# Side-chain swaps in a minibinder against ribosomal protein bS20

An arginine stood at the middle of the site, on a helical face lined with other basic side chains and ending in a small hydrophobic patch. The target was the small ribosomal subunit protein bS20 of Aliarcobacter butzleri, and the binder was an 81-residue helical miniprotein. All structures and binding outcomes here were computed, and none was measured.

Target sequence: MANHKSCEKRARQTVVKTERNRFYKTRIKNVTKSVLSAVELADKEKAVEAMKAANQYFHHCVSKGILKKGTASRKVSRLQLKVNAI

Starting binder: GKKLSKAQRKAMEKQAEKDAEGAEKDAEKSDDEADLIELLEDLIDTMIDVIEDLPYSSIFERLMSRMLRIMGLILRKLAAQ

Backbone model:
Amino acid sequence: MANHKSCEKRARQTVVKTERNRFYKTRIKNVTKSVLSAVELADKEKAVEAMKAANQYFHHCVSKGILKKGTASRKVSRLQLKVNAI
Amino acid sequence: GKKLSKAQRKAMEKQAEKDAEGAEKDAEKSDDEADLIELLEDLIDTMIDVIEDLPYSSIFERLMSRMLRIMGLILRKLAAQ
């Protein structure tokens, strides 16, 4: 019985954290999509600008604890290679 | 299919090997469920890139085999939770 209230508190905190993480993860997808869309159009100038925004946002997510540094670095490197291949 | 120059293909191959090595090291160090799931998602994204960009690379089978083994490591750690 006493653990029921503690479980409810943990459940509420998990819901808030999950919604916050979903917000950041949706934006990670959107910035990635912007780069890939520009790459698909072979629009180098647009791809370079989108890549700059994606790089900044991935490292912002690292500072927020949403992404690990290694993961962000790999995402940047792979996207940059696609931009370079235009 | 997308056409890549020889130099671009080699750069992508080198990056894929580096990414697999990095993911393996991160997976060996990590015991946190959220971190392991993040690594799994990143590994899947890397595998998709290899399939789309490097399907005829001479190192394709080696890359895919390595990434599948790392995926197995991650999944075993998650199951042990």
């Amino acid at each position: 019985m006493a653990n029921h209230k503690s479980c409810e508190k943990r459940a509420r905190q998990t819901v808030v954290k999950t919604e916050r993480n979903r917000f950041y993860k949706t934006r990670i997808k959107n910035v990635t999509k912007s780069v890939l869309s520009a790459v698909e159009l072979a629009d180098k100038e647009k791809a370079v600008e989108a890549m700059k925004a994606a790089n900044q946002y991935f490292h912002h997510c690292v500072s927020k604890g949403i992404l690990k540094k290694g993961t962000a670095s790999r995402k940047v490197s792979r996207l940059q290679l696609k931009v370079n291949a235009i | 299919g997308k056409k890549l120059s020889k130099a671009q293909r080699k750069a992508m191959e080198k990056q894929a090997e580096k990414d697999a090595e990095g993911a393996e090291k991160d997976a060996e160090k990590s015991d946190d469920e959220a971190d392991l799931i993040e690594l799994l998602e990143d590994l899947i994204d890397t595998m998709i890139d290899v399939i789309e960009d490097l399907p005829y690379s001479s190192i394709f089978e080696r890359l895919m085999s390595r990434m599948l083994r790392i995926m197995g490591l991650i999944l075993r750690k998650l199951a042990a939770q």

The central arginine was the target's Arg78, flanked by Arg74, Lys75 and Lys82. The binder met this face with acidic residues from its first two helices, while its first helix also lay against the target's Leu81 and Ala85. Each candidate made its swaps in the best design so far and was compared with it.

## Ala11 to Glu and Ala23 to Ile

Both alanines sat in the binder's first helix, Ala11 grazing the target's Leu81 and Ala23 grazing its Arg74. Predicted binding was enhanced by the pair, and both swaps were carried forward.

Glu11 now packed against Leu81 and Ile23 against Arg74. The binder's Asp42 also settled against Arg74, while its Asp35 stopped packing on the target's Lys68. Longer side chains probably filled space the alanines had left open, though neither swap was tested alone.

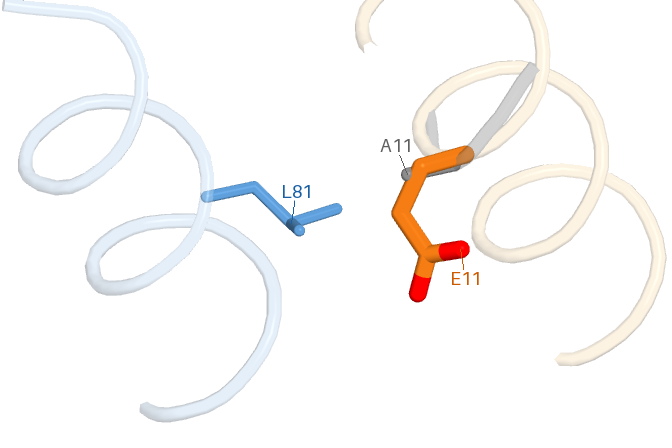
Ala11 to Glu beside the target's Leu81, with the old side chain in gray, the new one in orange and the target in blue. Dashes in these pictures mark polar contacts in a single prediction; the text follows the consensus of the predictions, so the two can differ.

## Glu11 to Phe and Glu38 to Gln

Glu11 rested on the target's Leu81. Glu38, in the binder's second helix, packed against the target's Leu67, Lys68 and Thr71, and hydrogen-bonded to Thr71 and the Lys68 backbone. Against the best design so far, this candidate was predicted to lose heavily on binding.

Phe11 hardly reached Leu81. Gln38 kept the hydrogen bonds and added another to the target's Ile66 backbone, but no longer packed on Lys68. Losing a negative charge at both positions may have been costly against so basic a target.

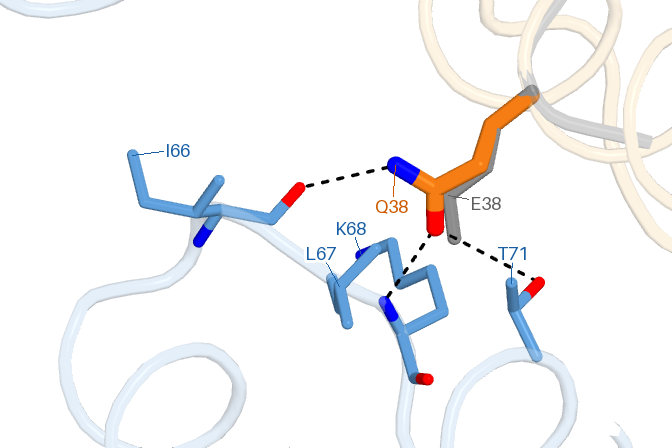
Glu38 to Gln, with the target's Ile66, Leu67, Lys68 and Thr71.

## Glu38 to Asp and Asp42 to Leu

Glu38 held the target's loop at Leu67 and Lys68. One turn along, Asp42 packed on the target's Thr71 and Arg74 and formed salt bridges with Arg74 and Arg78. These swaps made for a worse predicted binder.

The shorter Asp38 paired with the target's Lys25 and still touched Leu67, but lost its hydrogen bonds. Leu42 packed on the target's Thr71, Arg74 and Lys75 without offering them a charge. The binder's Ile23 and Asp26 also let go of Arg74. The new packing apparently did not repay the lost polar contacts.

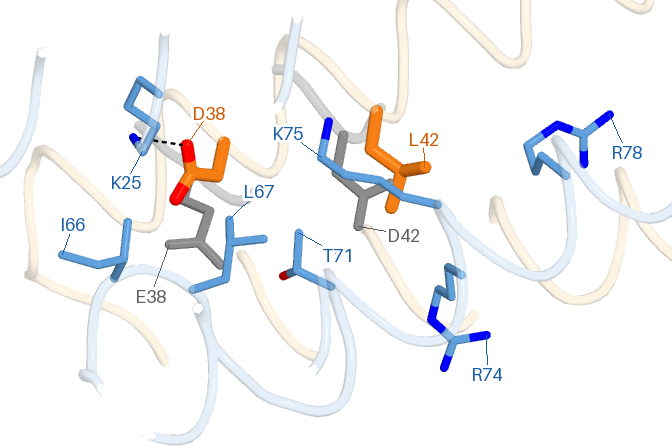
Glu38 to Asp and Asp42 to Leu, with target residues including Lys25, Leu67, Thr71, Arg74 and Arg78.

## Asp42 to Glu and Asp49 to Gln

Asp42 bridged the target's Arg74 and Arg78, and Asp49, further along the second helix, bridged its Arg78 and Lys82. What the swaps did to modelled binding was weaken it sharply.

Glu42 kept the bridge to Arg74 but not to Arg78, and neutral Gln49 merely packed on Arg78. The binder's Glu38 also slipped from the target's loop. Stripping Arg78 of acidic partners was a likely cause.

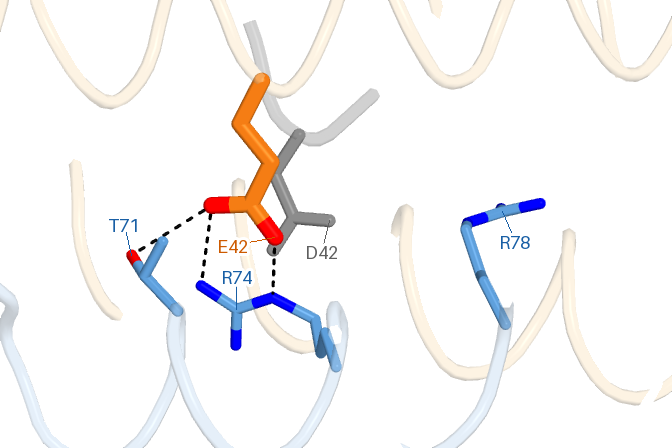
Asp42 to Glu, with the target's Thr71, Arg74 and Arg78.

## Gln8 to Glu and Gln15 to Ser

In the first helix, Gln8 lay against the target's Ala85 and Gln15 against its Leu81. With these swaps engineered in, the target was expected to find the binder a far looser partner.

No reliable complex emerged, leaving no contacts to inspect. Serine may have been too short to cover Leu81, or a charge may have been unwelcome beside Ala85.

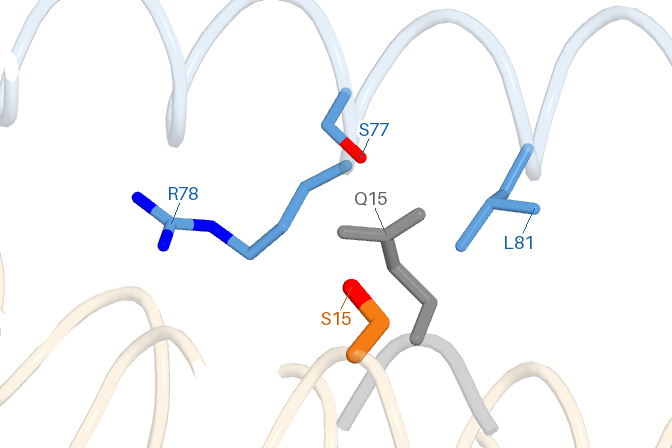
Gln15 to Ser, with the target's Ser77, Arg78 and Leu81.

## Glu38 to Arg and Asp42 to Tyr

Glu38 hydrogen-bonded to the target's Thr71 and Lys68 backbone, and Asp42 paired with its Arg74 and Arg78. Applied to the best design so far, the swaps strongly disfavored predicted binding.

The binder could not be placed with confidence. Trading two acids for a cation and a bulky ring probably spoiled both charge and fit.

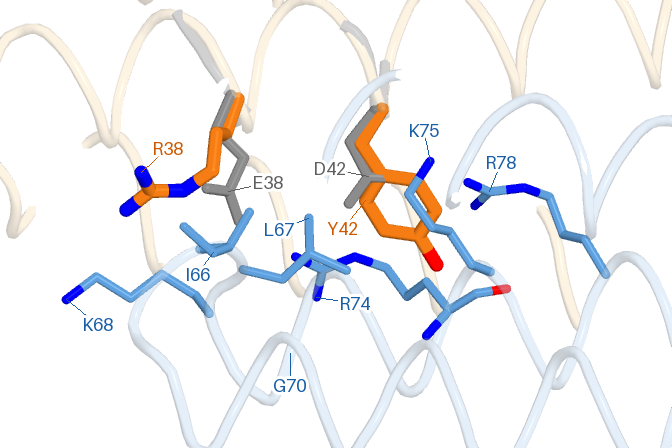
Glu38 to Arg and Asp42 to Tyr, overlaid on the earlier pose near the target's Leu67, Lys68, Arg74 and Arg78.

## Asp19 to Glu and Asp42 to Trp

Asp19, in the first helix, packed on the target's Arg74 and formed a salt bridge with its Arg78, while Asp42 bridged both arginines. Computed binding was greatly diminished.

The position of the binder was again uncertain. Glu19 preserved its charge, so the large, neutral tryptophan was the likelier culprit.

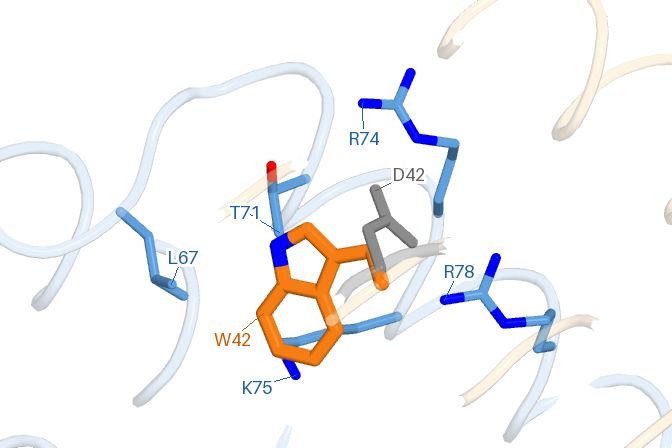
Asp42 to Trp, overlaid on the earlier pose with the target's Leu67, Thr71, Arg74, Lys75 and Arg78.

## Met12 to Tyr and Asp32 to Gly

Met12, in the first helix, packed on the target's Leu81. Asp32 sat in a binder loop with no lasting target contact. This candidate was predicted to win on binding, and both swaps joined Glu11 and Ile23 in the best design so far.

Tyr12 covered the target's Leu81 and Ala85 and hydrogen-bonded to the Leu81 backbone. A ring with a polar tip plausibly suited this patch. Gly32 made no steady contact, but an effect on the loop could not be excluded.

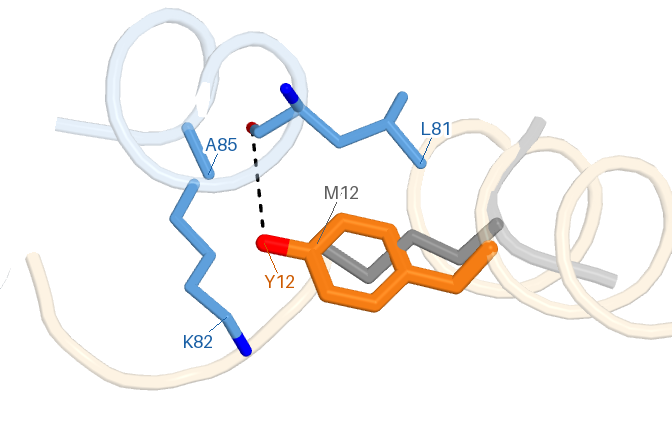
Met12 to Tyr, with the target's Leu81, Lys82 and Ala85.

## Ile48 to Thr and Ser58 to Pro

Neither Ile48, in the second helix, nor Ser58, in a loop, touched the target consistently. The swaps made for an essentially unchanged predicted binder and were not kept.

Both new residues also stayed clear of the target, which probably explained the tie.

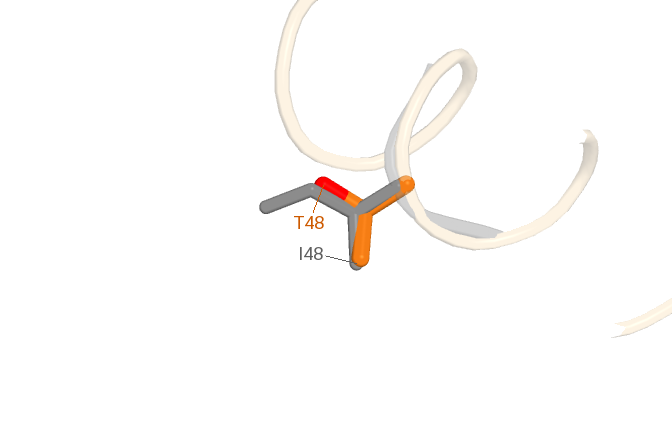
Ile48 to Thr, with no target residue near enough to draw.

## Gly22 to Gln and Asp26 to Trp

In the first helix, Gly22 brushed the target's Arg74 and Asp26 formed a salt bridge with it. The modelled effect was to weaken binding severely.

No trustworthy arrangement was found. The swaps removed an acid and added bulk, which may have crowded Arg74.

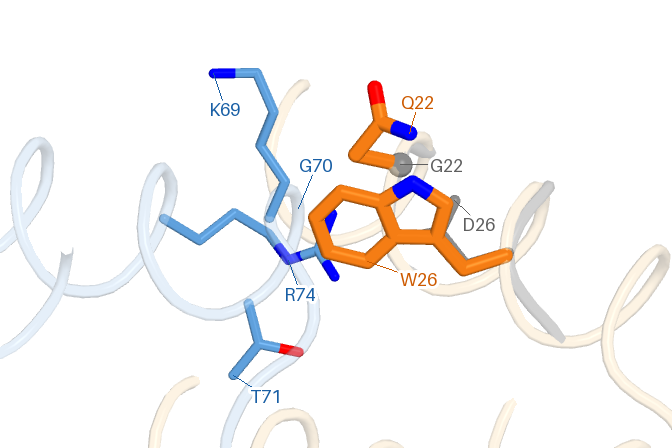
Gly22 to Gln and Asp26 to Trp, overlaid on the earlier pose with the target's Lys69, Gly70, Thr71 and Arg74.

## Glu11 to Leu and Asp53 to Glu

Glu11 packed on the target's Leu81, and Asp53, in the second helix, paired with its Lys82. The target was expected to find this candidate about as tight a partner, and it was not adopted.

Both new side chains only skimmed those partners, while the binder's Tyr12 picked up packing on Lys82. These peripheral contacts seemed dispensable, so lost charge at position 11 looked a weaker explanation for the Phe11 and Gln38 result.

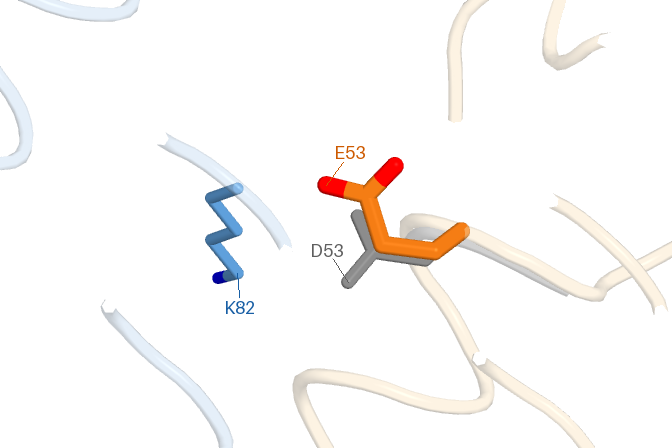
Asp53 to Glu beside the target's Lys82.

## Gly1 to Lys and Asp42 to Lys

Gly1, at the binder's N-terminus, had no stable target contact, whereas Asp42 bridged the target's Arg74 and Arg78. The two lysines strongly disfavored computed binding.

The complex could not be modelled confidently. A positive charge at position 42 would be expected to repel both arginines.

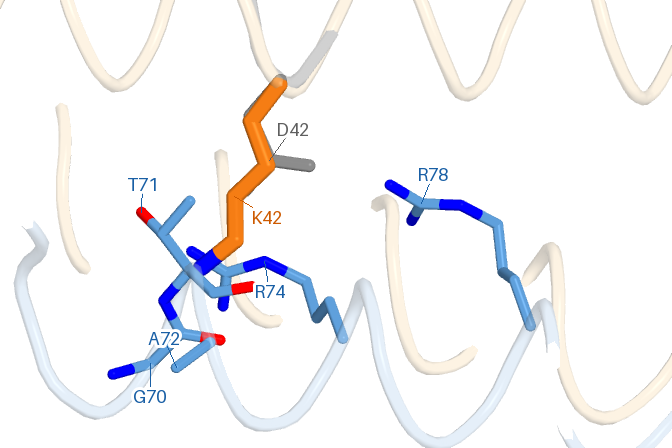
Asp42 to Lys, overlaid on the earlier pose with the target's Gly70, Thr71, Ala72, Arg74 and Arg78.

## Gly1 to Val and Asp42 to Tyr

This candidate also changed the free Gly1 and the Asp42 that held the target's arginines. Predicted binding was much diminished.

Val1 stayed off the target. Tyr42 packed on the target's Thr71 and Lys75, but the salt bridges were gone. The binder's Ile23 left Arg74, and its Glu38 stopped packing on the target's loop. The ring probably disturbed its neighbors as well as removing a charge.

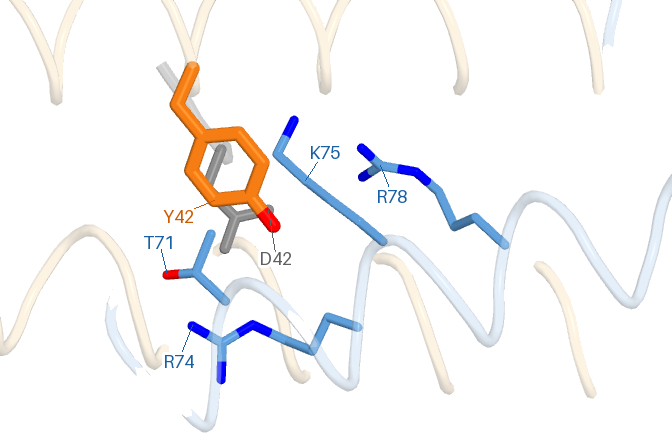
Asp42 to Tyr, with the target's Thr71, Arg74, Lys75 and Arg78.

## Gln15 to Thr and Thr46 to Asp

Gln15 packed on the target's Leu81, and Thr46, in the second helix, hydrogen-bonded to its Arg78. Against the best design so far, the pair was predicted to lose on binding.

Thr15 still packed on Leu81, but Asp46 scarcely met Arg78. The lost hydrogen bond may have mattered, and an extra acid near an arginine did not guarantee a salt bridge.

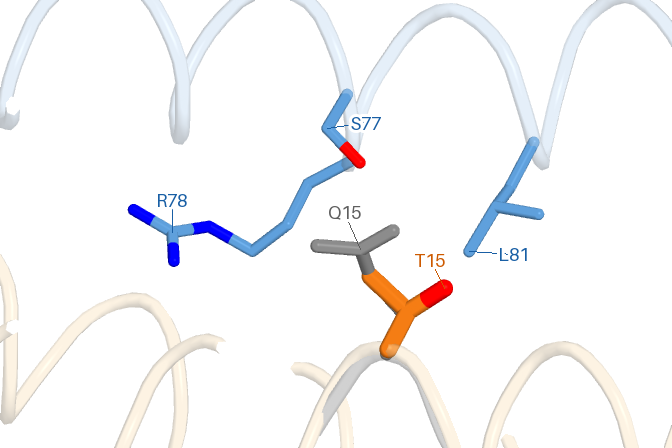
Gln15 to Thr, with the target's Ser77, Arg78 and Leu81.

## Gly1 to Ala and Glu38 to Lys

Gly1 made no steady contact, while Glu38 engaged the target's Leu67, Lys68 and Thr71. These swaps made for a far worse binder in the prediction.

Ala1 remained unengaged, and Lys38 had only a hydrogen bond to the target's Ile66 backbone. Reversing the charge beside Lys68 probably undid the hold on this loop.

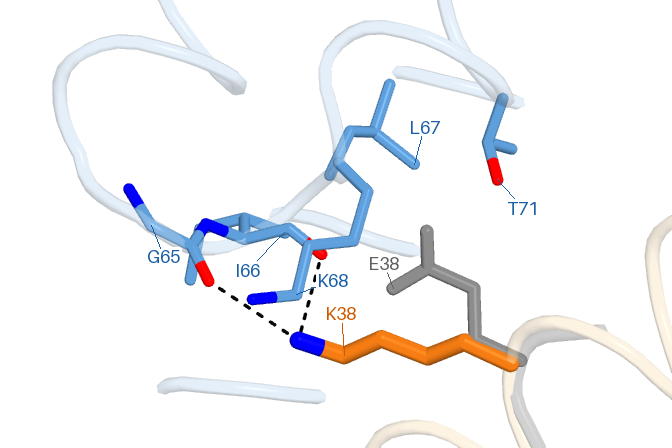
Glu38 to Lys, with the target's Gly65, Ile66, Leu67, Lys68 and Thr71.

## Glu11 to Ser and Leu39 to Val

Glu11 lay on the target's Leu81, and Leu39, in the second helix, lightly touched its Thr71 and Arg74. The swaps left modelled binding about as it was and were set aside.

Ser11 only grazed Leu81 and Val39 lost contact, while the binder's Gln15 gained packing on the target's Ser77. Neither swapped position appeared to bear much load.

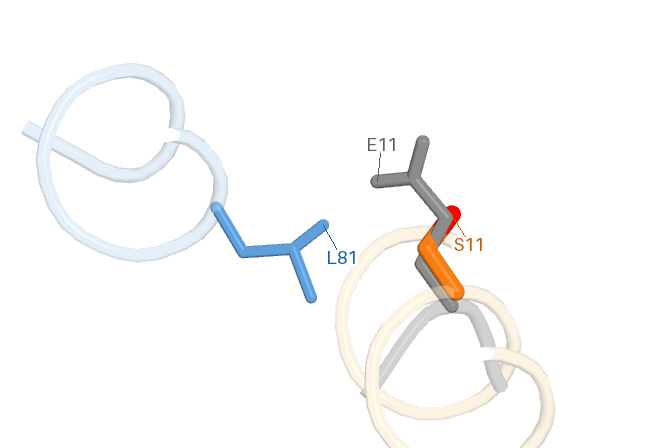
Glu11 to Ser beside the target's Leu81.

## Glu11 to Met and Asp19 to Leu

Glu11 packed on the target's Leu81, and Asp19 touched its Arg74 and paired with its Arg78. With these swaps, the target was expected to find the binder a looser partner.

Met11 kept the Leu81 contact, and Leu19 packed on both arginines without a salt bridge. Arg78 also lost the binder's Asp49 and paired with Asp45 instead. Since position 11 had tolerated leucine and serine, losing Asp19 was the likelier cause.

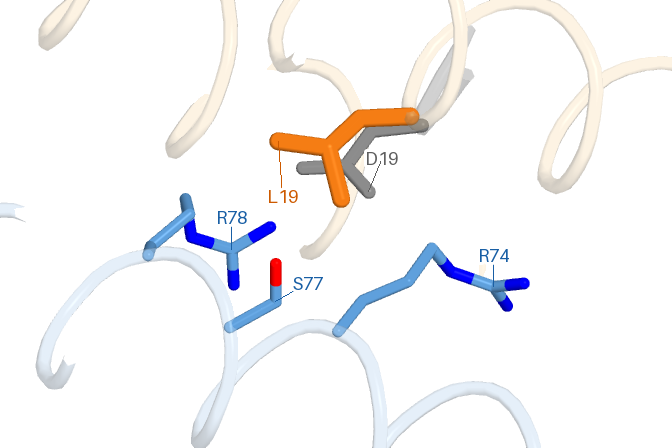
Asp19 to Leu, with the target's Arg74, Ser77 and Arg78.

## The best design overall

The best design carried Ala11 to Glu, Met12 to Tyr, Ala23 to Ile and Asp32 to Gly. It was predicted to bind better than the starting design, with a confidently modelled interface.

Final binder: GKKLSKAQRKEYEKQAEKDAEGIEKDAEKSDGEADLIELLEDLIDTMIDVIEDLPYSSIFERLMSRMLRIMGLILRKLAAQ

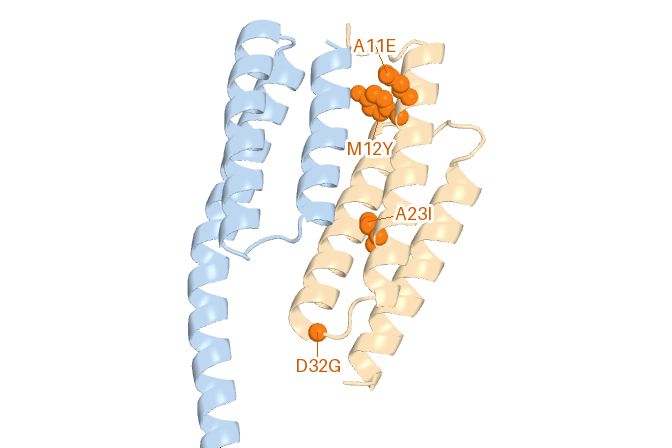
The whole final complex, with the target in pale blue, the binder in pale orange and the changed side chains as orange spheres.

## What the target wanted from a binder

The predictions favored an acidic binder face with well-placed charges. Asp42 lay at its center, bridging the target's Arg74 and Arg78, and every candidate that replaced it fared worse, even with glutamate. Glu38 was similarly sensitive, apparently needing both its charge and its reach to hold the target's Lys68 loop and Thr71. The binder's Asp19, Asp26, Asp49 and Thr46 supported the arginines, although swaps always came in pairs and their individual weight remained an inference.

The predicted gains came with larger side chains around this core, notably Tyr12 over the target's Leu81 and Ala85, and Ile23 against its Arg74. The binder's Gln8 and Gln15 seemed best left alone, while positions 11, 39, 48, 53 and 58 tolerated some change. The predictions argued against positive charge at positions 38 and 42, against bulky rings crowding the arginines, and against trading a central salt bridge for hydrophobic packing.